User: The target is a bacterial HEPN AbiU2-like domain-containing protein.

Target sequence: MENIPDTYIDLMAIVRKRLDAIDKIKSLGEENFYLSEIVAFHGRKIIEAIAFSCLLAVDNSLKSVPKEAEGQYNAEKIFRTLKKKGLNALQNPSIIRQASEEEKNQHNVNVVIEGIPAKCLTYDDLISIYKKLHNWLHELNPYTKKGHTEFNNINHPQLWSDMSRLESMMECHTITVRGIGFYCTLRDKDTGDTKMIAISKTSNTLV

Starting nanobody, numbered sequentially: EVQLVESGGGLVQAGGSLRLSCVASGITIGRYAMAWYRQPPGNERDWVATIIHESTYYADSVKGRFTVSRDNAKNTLYLQMNSLEPEDTATYYCWDNWNQIWGQGTLVTVSS

The two are predicted to dock like this:
């Protein structure tokens, strides 16, 4: 795949659009099973897009996409394969700020990107969320004692917590794609589009 | 006009607590990334904490002592600072990553 950065930005635009759909459902102010299952549907598709983005990130001149993951749709299998191979390709939440005058003079940089070293979602976390979302997508078994309203009331808080965790991970992050570091924002303030900025050797990140 | 205004700084003894506020005017704070920084006297501005949507992140030097939060209904970002130490003495600034603006700063002095 020769246009990996362009393919990555397209996947991130899909993540943005699905998060926007989730936000529209939230703005309706209704809590019912049928709206929540639509949220879960988008949430699973977001996790699949993240899994594919990890495959793009590991596809570089020194390593190839694992054969077991190539052509795979199931995000759980992709994440397990990447974890087993020790291939760390997840996004790191980050912020971007103006460099101080001292930083500009000493390091010849205009911008500081601060990667957040704090614990982020892991492959295991994403697998856990992905499996929980699956439970929303099957019709309820009549041998359970829970109807749609009860199921929603019990599971709704975790559903929305998990959607917020995905959004926080992806909103503004750093990622290495084919050995090149990028800062990615899902939504540029001026255009509304997903944007990536290559991190130059002179743009330093301190955390 | 668009601005962020920090408040809640002051003099406090070591071991004490303060709560900083950062109130936005002319803009609505969203759920996007916002951060607290601090600039100790004679030093550069250091990262303290970040909130992105509902996830929070902290510098190692403040983990377990500081808590960042926001209340969108009040258009305000908060920093709860507990177990303050003299090395926490600094001017504290809020940063809005979406709007790319700094607050004006509030001075915190921790005496021993």

Reply: All structures and outcomes here come from computer prediction and may not reflect real binding.

User: In the binder, CDR1's Ala35 makes no steady contact, while CDR3's Asn97 rests on the target's Ile95 and hydrogen-bonds to its Ile96 backbone. Do p.Ala35Leu and p.Asn97Ser together weaken the hold?

Reply: Yes, the predicted hold is far weaker. No reliable binding pose emerges. Leucine may crowd its surroundings, or serine may fall short of the target's backbone.

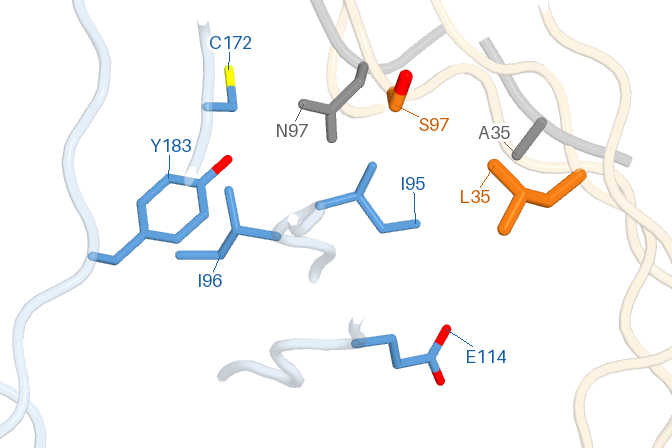
The p.Ala35Leu and p.Asn97Ser sites near the target's Ile95 and Ile96, with old side chains gray, new ones orange and target residues blue. Dashes in these pictures mark polar contacts in a single prediction; the text goes by what most predictions agree on, which may be fewer bonds.

User: Is p.Ala35Met alone, at that same non-contacting position, favourable?

Reply: No, it is predicted to be highly unfavourable, again without a reliable pose. Both larger residues fare badly, suggesting little room here, so the starting design stays.

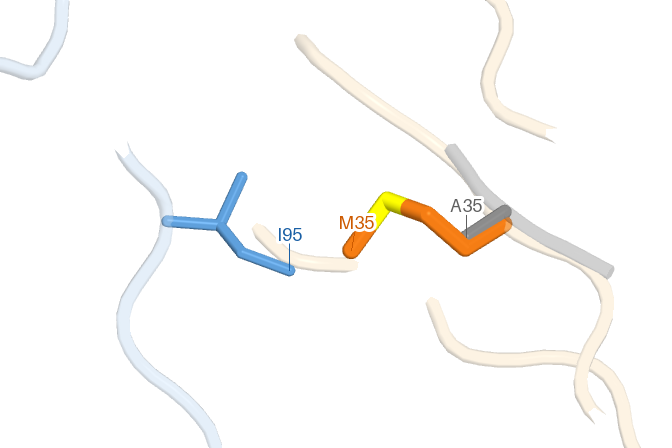
The p.Ala35Met site with the target's Ile95.

User: The binder's Tyr32 in CDR1 lies against the target's Glu171, and its Trp98 in CDR3 against Arg187, Asp188 and Lys189. Label p.Tyr32Phe with p.Trp98Tyr as gain, loss or neutral.

Reply: A predicted gain, making this the best design so far. Phe32 only grazes the target's Glu171 and Arg187, while Tyr98 keeps Arg187 and Lys189. The binder's Arg31 adds a salt bridge to the target's Asp20. Slimmer rings may seat the loops better, though this variant cannot separate the two mutations.

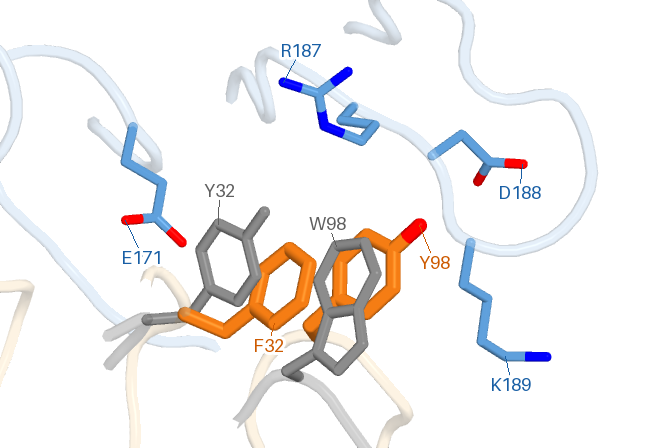
The p.Tyr32Phe and p.Trp98Tyr sites with the target's Glu171 and Arg187 to Lys189.

User: CDR2's Ile52 packs against the target's Ser168 and Glu171, and its backbone hydrogen-bonds to Ser168. Assume p.Ile52Thr is introduced. Is binding predicted to drop?

Reply: Yes, steeply. The pose shifts and Thr52 merely brushes the target's Ile116. A smaller, more polar side chain probably cannot brace CDR2 against the target's helix.

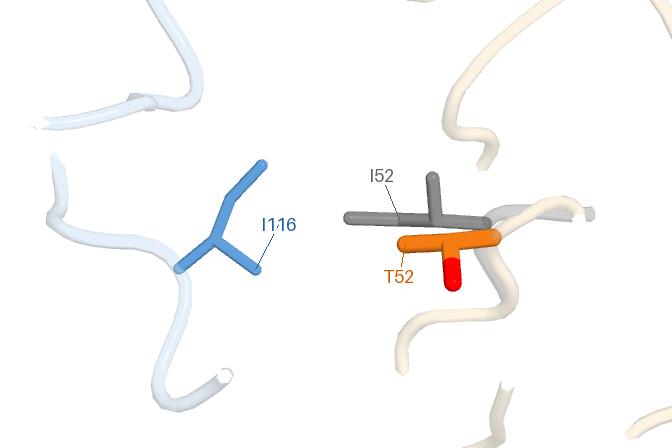
The p.Ile52Thr site near the target's Ile116, with the old binder laid onto the new pose.

User: CDR2's Ser55 hydrogen-bonds to the target's Ser168. Does p.Ser55Thr loosen the hold?

Reply: No, the predicted hold is about the same, and the mutation is not kept. Thr55 packs against that serine instead, perhaps trading the bond for a contact of similar worth.

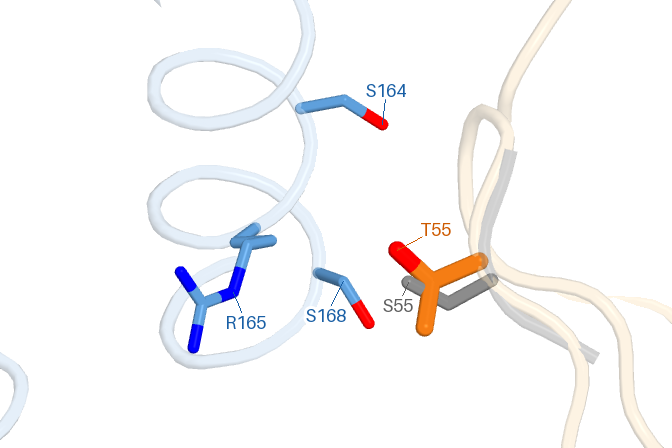
The p.Ser55Thr site with the target's Ser164, Arg165 and Ser168.

User: The binder's Phe32 grazes the target's Glu171 and Arg187, and CDR3's Asn99 grazes Lys189. Is p.Phe32Val with p.Asn99Gly favourable?

Reply: No, it is strongly unfavourable in the prediction. Val32 has no steady contact, while Gly99 still skims the target's Lys189. The missing ring or a floppier CDR3 could be responsible.

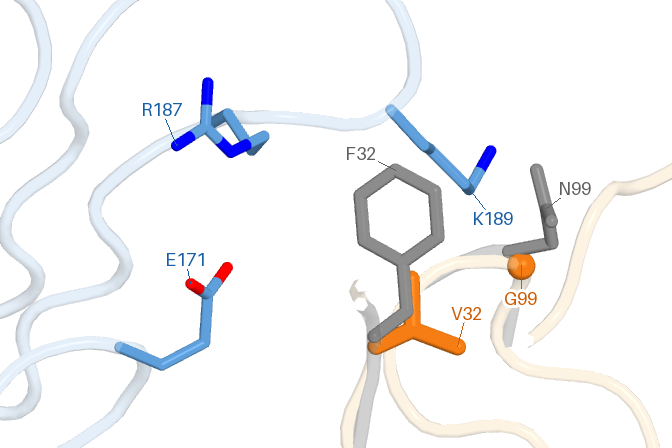
The p.Phe32Val and p.Asn99Gly sites with the target's Glu171, Arg187 and Lys189.

User: From the same contacts at the binder's Ser55 and Asn99, is p.Ser55Thr with p.Asn99Tyr a gain, a loss or neutral?

Reply: Neutral, as predicted, so neither is kept. Thr55 hydrogen-bonds to the target's Ser164 and leans on Ser168. Tyr99 hardly reaches Lys189, so its extra bulk seems to add little.

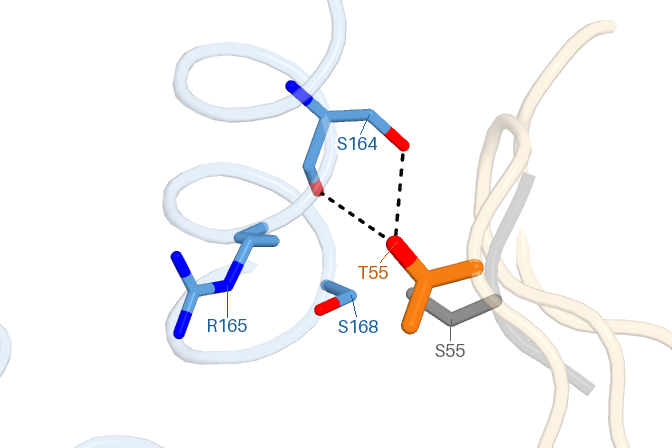
The p.Ser55Thr site in this paired variant, with the target's Ser164, Arg165 and Ser168.

User: CDR1's Ala33 lightly touches the target's Ile95 and Cys172, and the binder's Tyr98 rests on Arg187 and Lys189. With p.Ala33Leu and p.Tyr98Trp, is binding predicted to drop?

Reply: Yes, it is predicted to drop. Leu33 packs against the target's Ile95 and Trp98 adds Asp188, but the binder's Asn97 loses its contacts with the target's Ile95 and Ile96. Leucine may displace it, though either mutation could contribute.

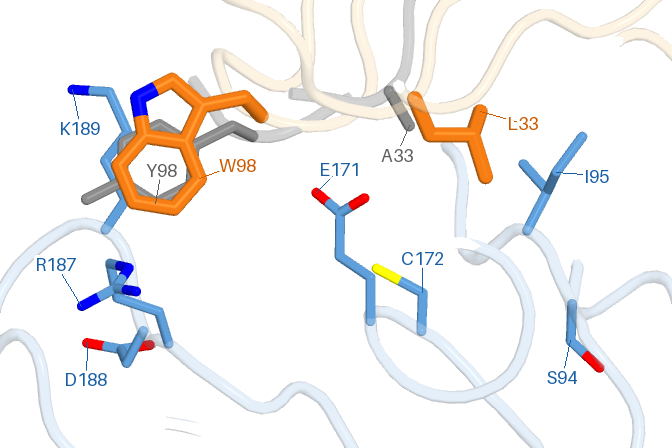
The p.Ala33Leu and p.Tyr98Trp sites with the target's Ile95, Cys172 and Arg187 to Lys189.

User: CDR2's Tyr57 covers the target's Ile116 and Pro117. Does p.Tyr57Thr reduce the hold?

Reply: Yes, the modelled hold is reduced. Thr57 keeps the target's Ile116 but loses Pro117, probably because it is too small to span this nonpolar patch.

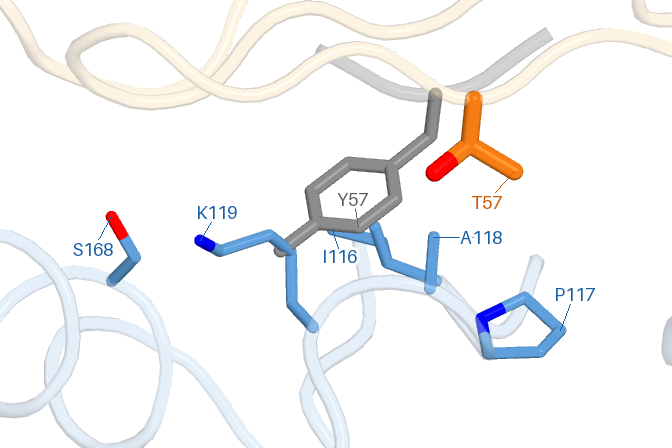
The p.Tyr57Thr site with the target's Ile116 to Lys119 and Ser168.

User: The binder's Asn97 touches the target's Ile95 and hydrogen-bonds to the Ile96 backbone and Tyr183, while its Phe32 skims Glu171 and Arg187. Is p.Phe32Val with p.Asn97Gly favourable?

Reply: No, it is predicted to be very unfavourable, with no dependable pose. Glycine lacks the amide that can bond to the target's strands, but the loss of the binder's Phe32 may matter too.

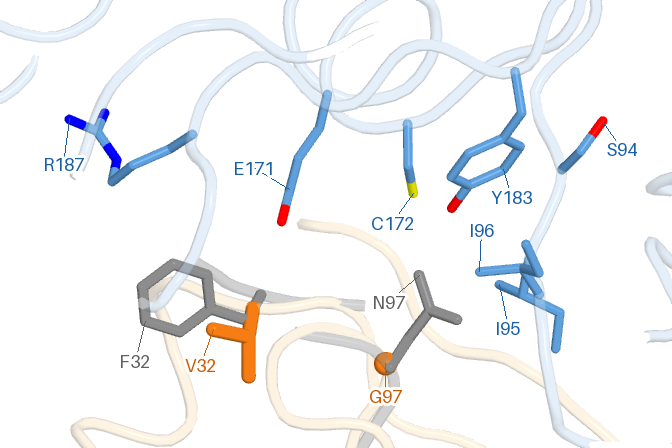
The p.Phe32Val and p.Asn97Gly variant laid onto the earlier pose, with the target's Ile95, Ile96, Glu171, Tyr183 and Arg187.

User: The binder's Tyr98 lies against the target's Arg187 and Lys189. How would you label p.Tyr98Lys?

Reply: A large predicted loss. Lys98 makes only glancing contact with the target's Lys189. A ring can lie along these long basic side chains, whereas another positive charge is probably repelled.

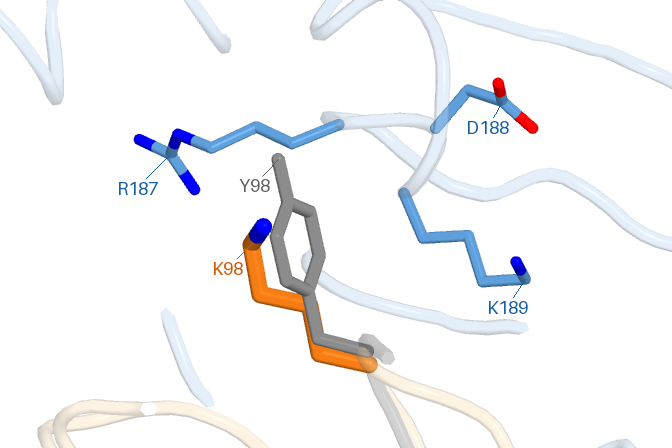
The p.Tyr98Lys site with the target's Arg187, Asp188 and Lys189.

User: In CDR2, His53 packs against and hydrogen-bonds to the target's Glu167, and Glu54 brushes Lys26, Ser164 and Ser168. Given p.His53Ser and p.Glu54Asp, is binding predicted to drop?

Reply: No, it is predicted to rise, and this becomes the best design so far. Ser53 preserves both contacts with the target's Glu167, while Asp54 sits against Ser164 and hydrogen-bonds to it. Together, the shorter side chains may let CDR2 settle closer to the helix.

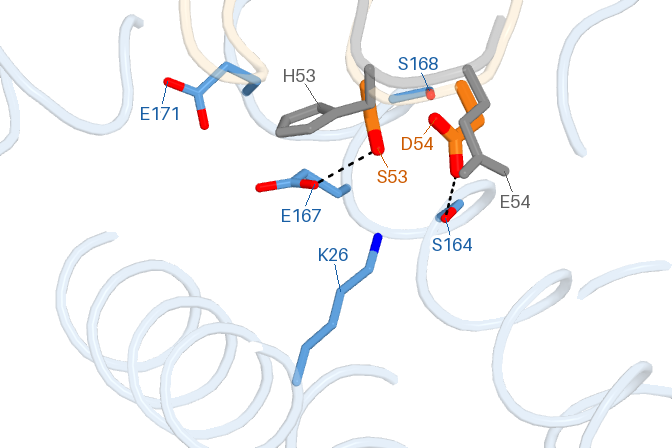
The p.His53Ser and p.Glu54Asp sites with the target's Lys26, Ser164, Glu167 and Ser168.

User: The binder's Tyr57 now rests on the target's Ile116, and CDR3's Trp95 on the target's Arg97. Do p.Tyr57Leu and p.Trp95Lys weaken the hold?

Reply: Yes, the predicted hold is much weaker, and the binder adopts a different pose. Leu57 touches the target's Ile116, Ala118 and Ser168, but Lys95 finds no steady partner. Replacing a ring beside an arginine with a positive charge is a plausible cause, although the mutations are not separated.

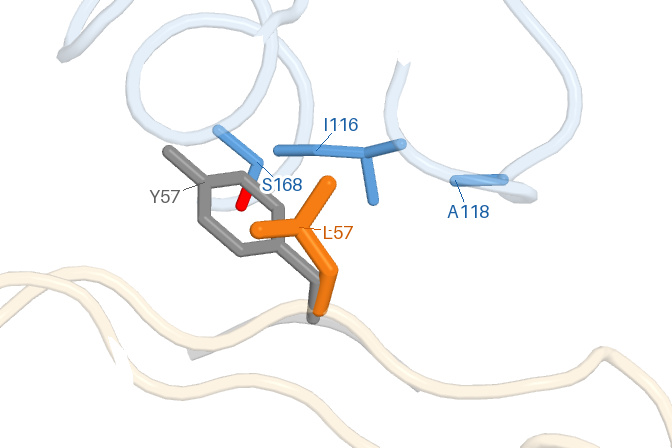
The p.Tyr57Leu site with the target's Ile116, Ala118 and Ser168, with the old binder laid onto the new pose.

User: In the best design so far, Phe32 packs against the target's Glu171 and Arg187. Is p.Phe32Gly favourable?

Reply: No, it is computed to be unfavourable. Gly32 scarcely touches the target's Glu171, and the binder's Arg31 loses its salt bridge to Glu167. The ring may both fill space and position its neighbour.

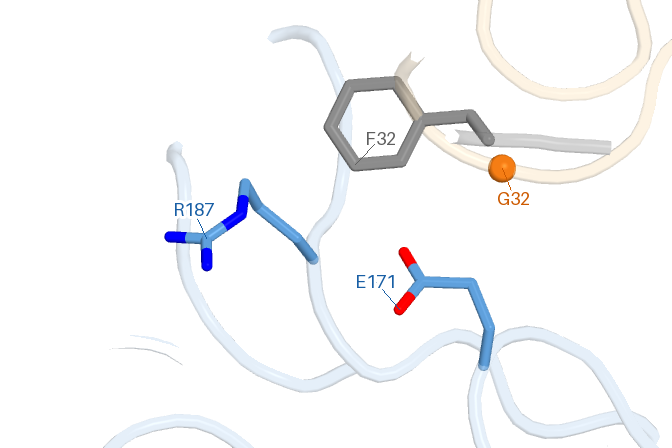
The p.Phe32Gly site with the target's Glu171 and Arg187.

User: The binder's Tyr98 still rests on the target's Arg187 and Lys189. Is p.Tyr98Trp alone a gain, a loss or neutral?

Reply: A predicted loss. Trp98 keeps the target's Lys189 and exchanges packing on Arg187 for a hydrogen bond to its backbone. Tyrosine appears to fit better, suggesting it contributed to the earlier gain alongside p.Tyr32Phe.

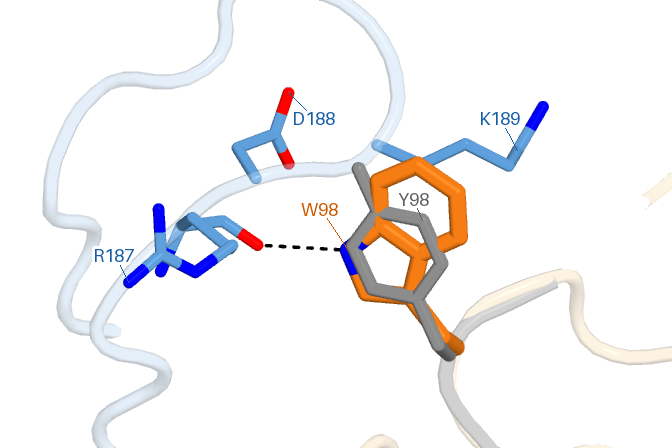
The p.Tyr98Trp site with the target's Arg187, Asp188 and Lys189.

User: The binder's Ser55, now following Ser53 and Asp54, hydrogen-bonds to the target's Ser168. Assume p.Ser55Thr is introduced here. Is binding predicted to drop?

Reply: No, it is predicted to rise, giving a new best design so far. Thr55 packs against the target's Ser168 and hydrogen-bonds to Ser164 and the backbone of Ser164 and Arg165. Since this mutation was neutral earlier, its benefit probably depends on the shortened neighbours.

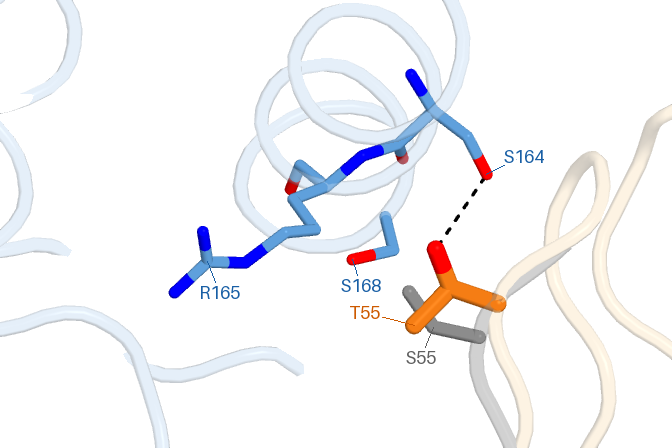
The p.Ser55Thr site with the target's Ser164, Arg165 and Ser168.

User: CDR1's Arg31 forms salt bridges with the target's Asp20, Asp23 and Glu167, but also lies near the positive Arg187. Does p.Arg31Leu reduce the hold?

Reply: Yes, the predicted hold falls sharply. Leu31 only brushes the target's Asp23. Pairing with the acidic cluster apparently outweighs any repulsion from Arg187.

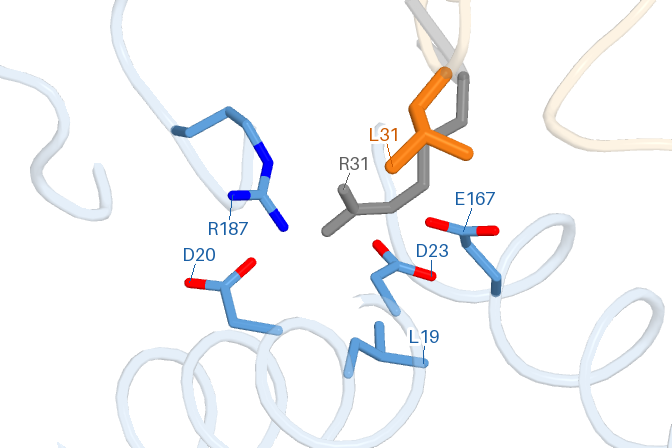
The p.Arg31Leu site with the target's Asp20, Asp23, Glu167 and Arg187.

User: The binder's Arg31 retains those salt bridges, and its Asp54 pairs with the target's Lys26 while bonding through its backbone to Ser164. Is p.Arg31Gly with p.Asp54Glu favourable?

Reply: No, the prediction is unfavourable. Glu54 keeps both interactions, but Gly31 has no steady contact, so the lost salt bridges are the likelier cause. The contacts do not explain why the decline is milder than with leucine.

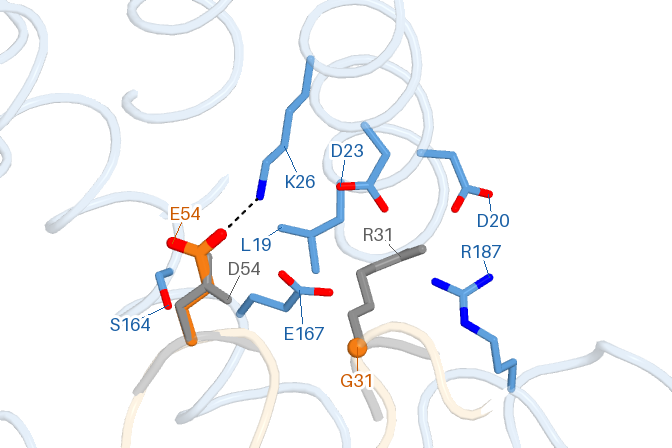
The p.Arg31Gly and p.Asp54Glu sites with the target's Asp20, Asp23, Lys26, Ser164 and Glu167.

User: Which design is best overall?

Reply: The one carrying p.Tyr32Phe, p.His53Ser, p.Glu54Asp, p.Ser55Thr and p.Trp98Tyr. It is predicted to bind far better than the start, with a confidently modelled interface.

Final sequence: EVQLVESGGGLVQAGGSLRLSCVASGITIGRFAMAWYRQPPGNERDWVATIISDTTYYADSVKGRFTVSRDNAKNTLYLQMNSLEPEDTATYYCWDNYNQIWGQGTLVTVSS

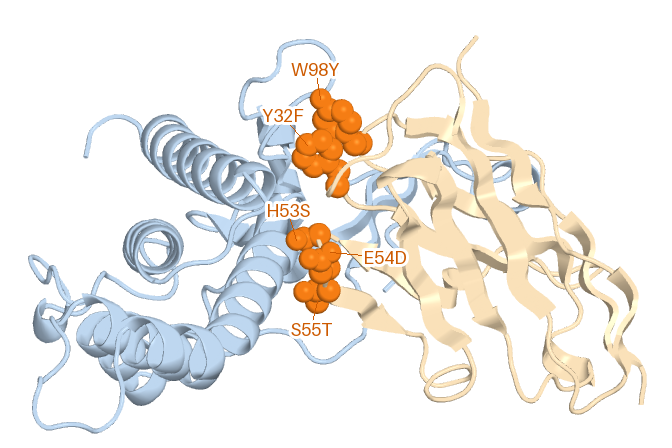
The final complex, with the target pale blue, the binder pale orange and side chains that differ from the start as orange spheres.

User: What does this target want from a binder?

Reply: The predictions favour arginine at binder position 31, facing the target's Asp20, Asp23 and Glu167, with a ring at 32 against Glu171. Along the target's helix from Ser164 to Glu171, they favour the binder's nonpolar Ile52 followed by short polar residues, Ser53, Asp54 and Thr55, with threonine helping only in that company.

Aromatic binder residues cover much of the rest: Tyr57 and framework Trp47 around the target's Ile116, Tyr98 on its Arg187 and Lys189, and Trp95 with framework Tyr37 and Trp102 on its Arg97. The binder's Asn97 supplies an amide for the target's Ile96 backbone and Tyr183, though evidence for needing Asn97 and Trp95 comes only from paired mutations.

The predictions disfavour bulk at binder position 35 and possibly 33, small replacements at 32, 52 and 57, removing the charge at 31, tryptophan in place of Tyr98, and lysine facing the target's basic residues.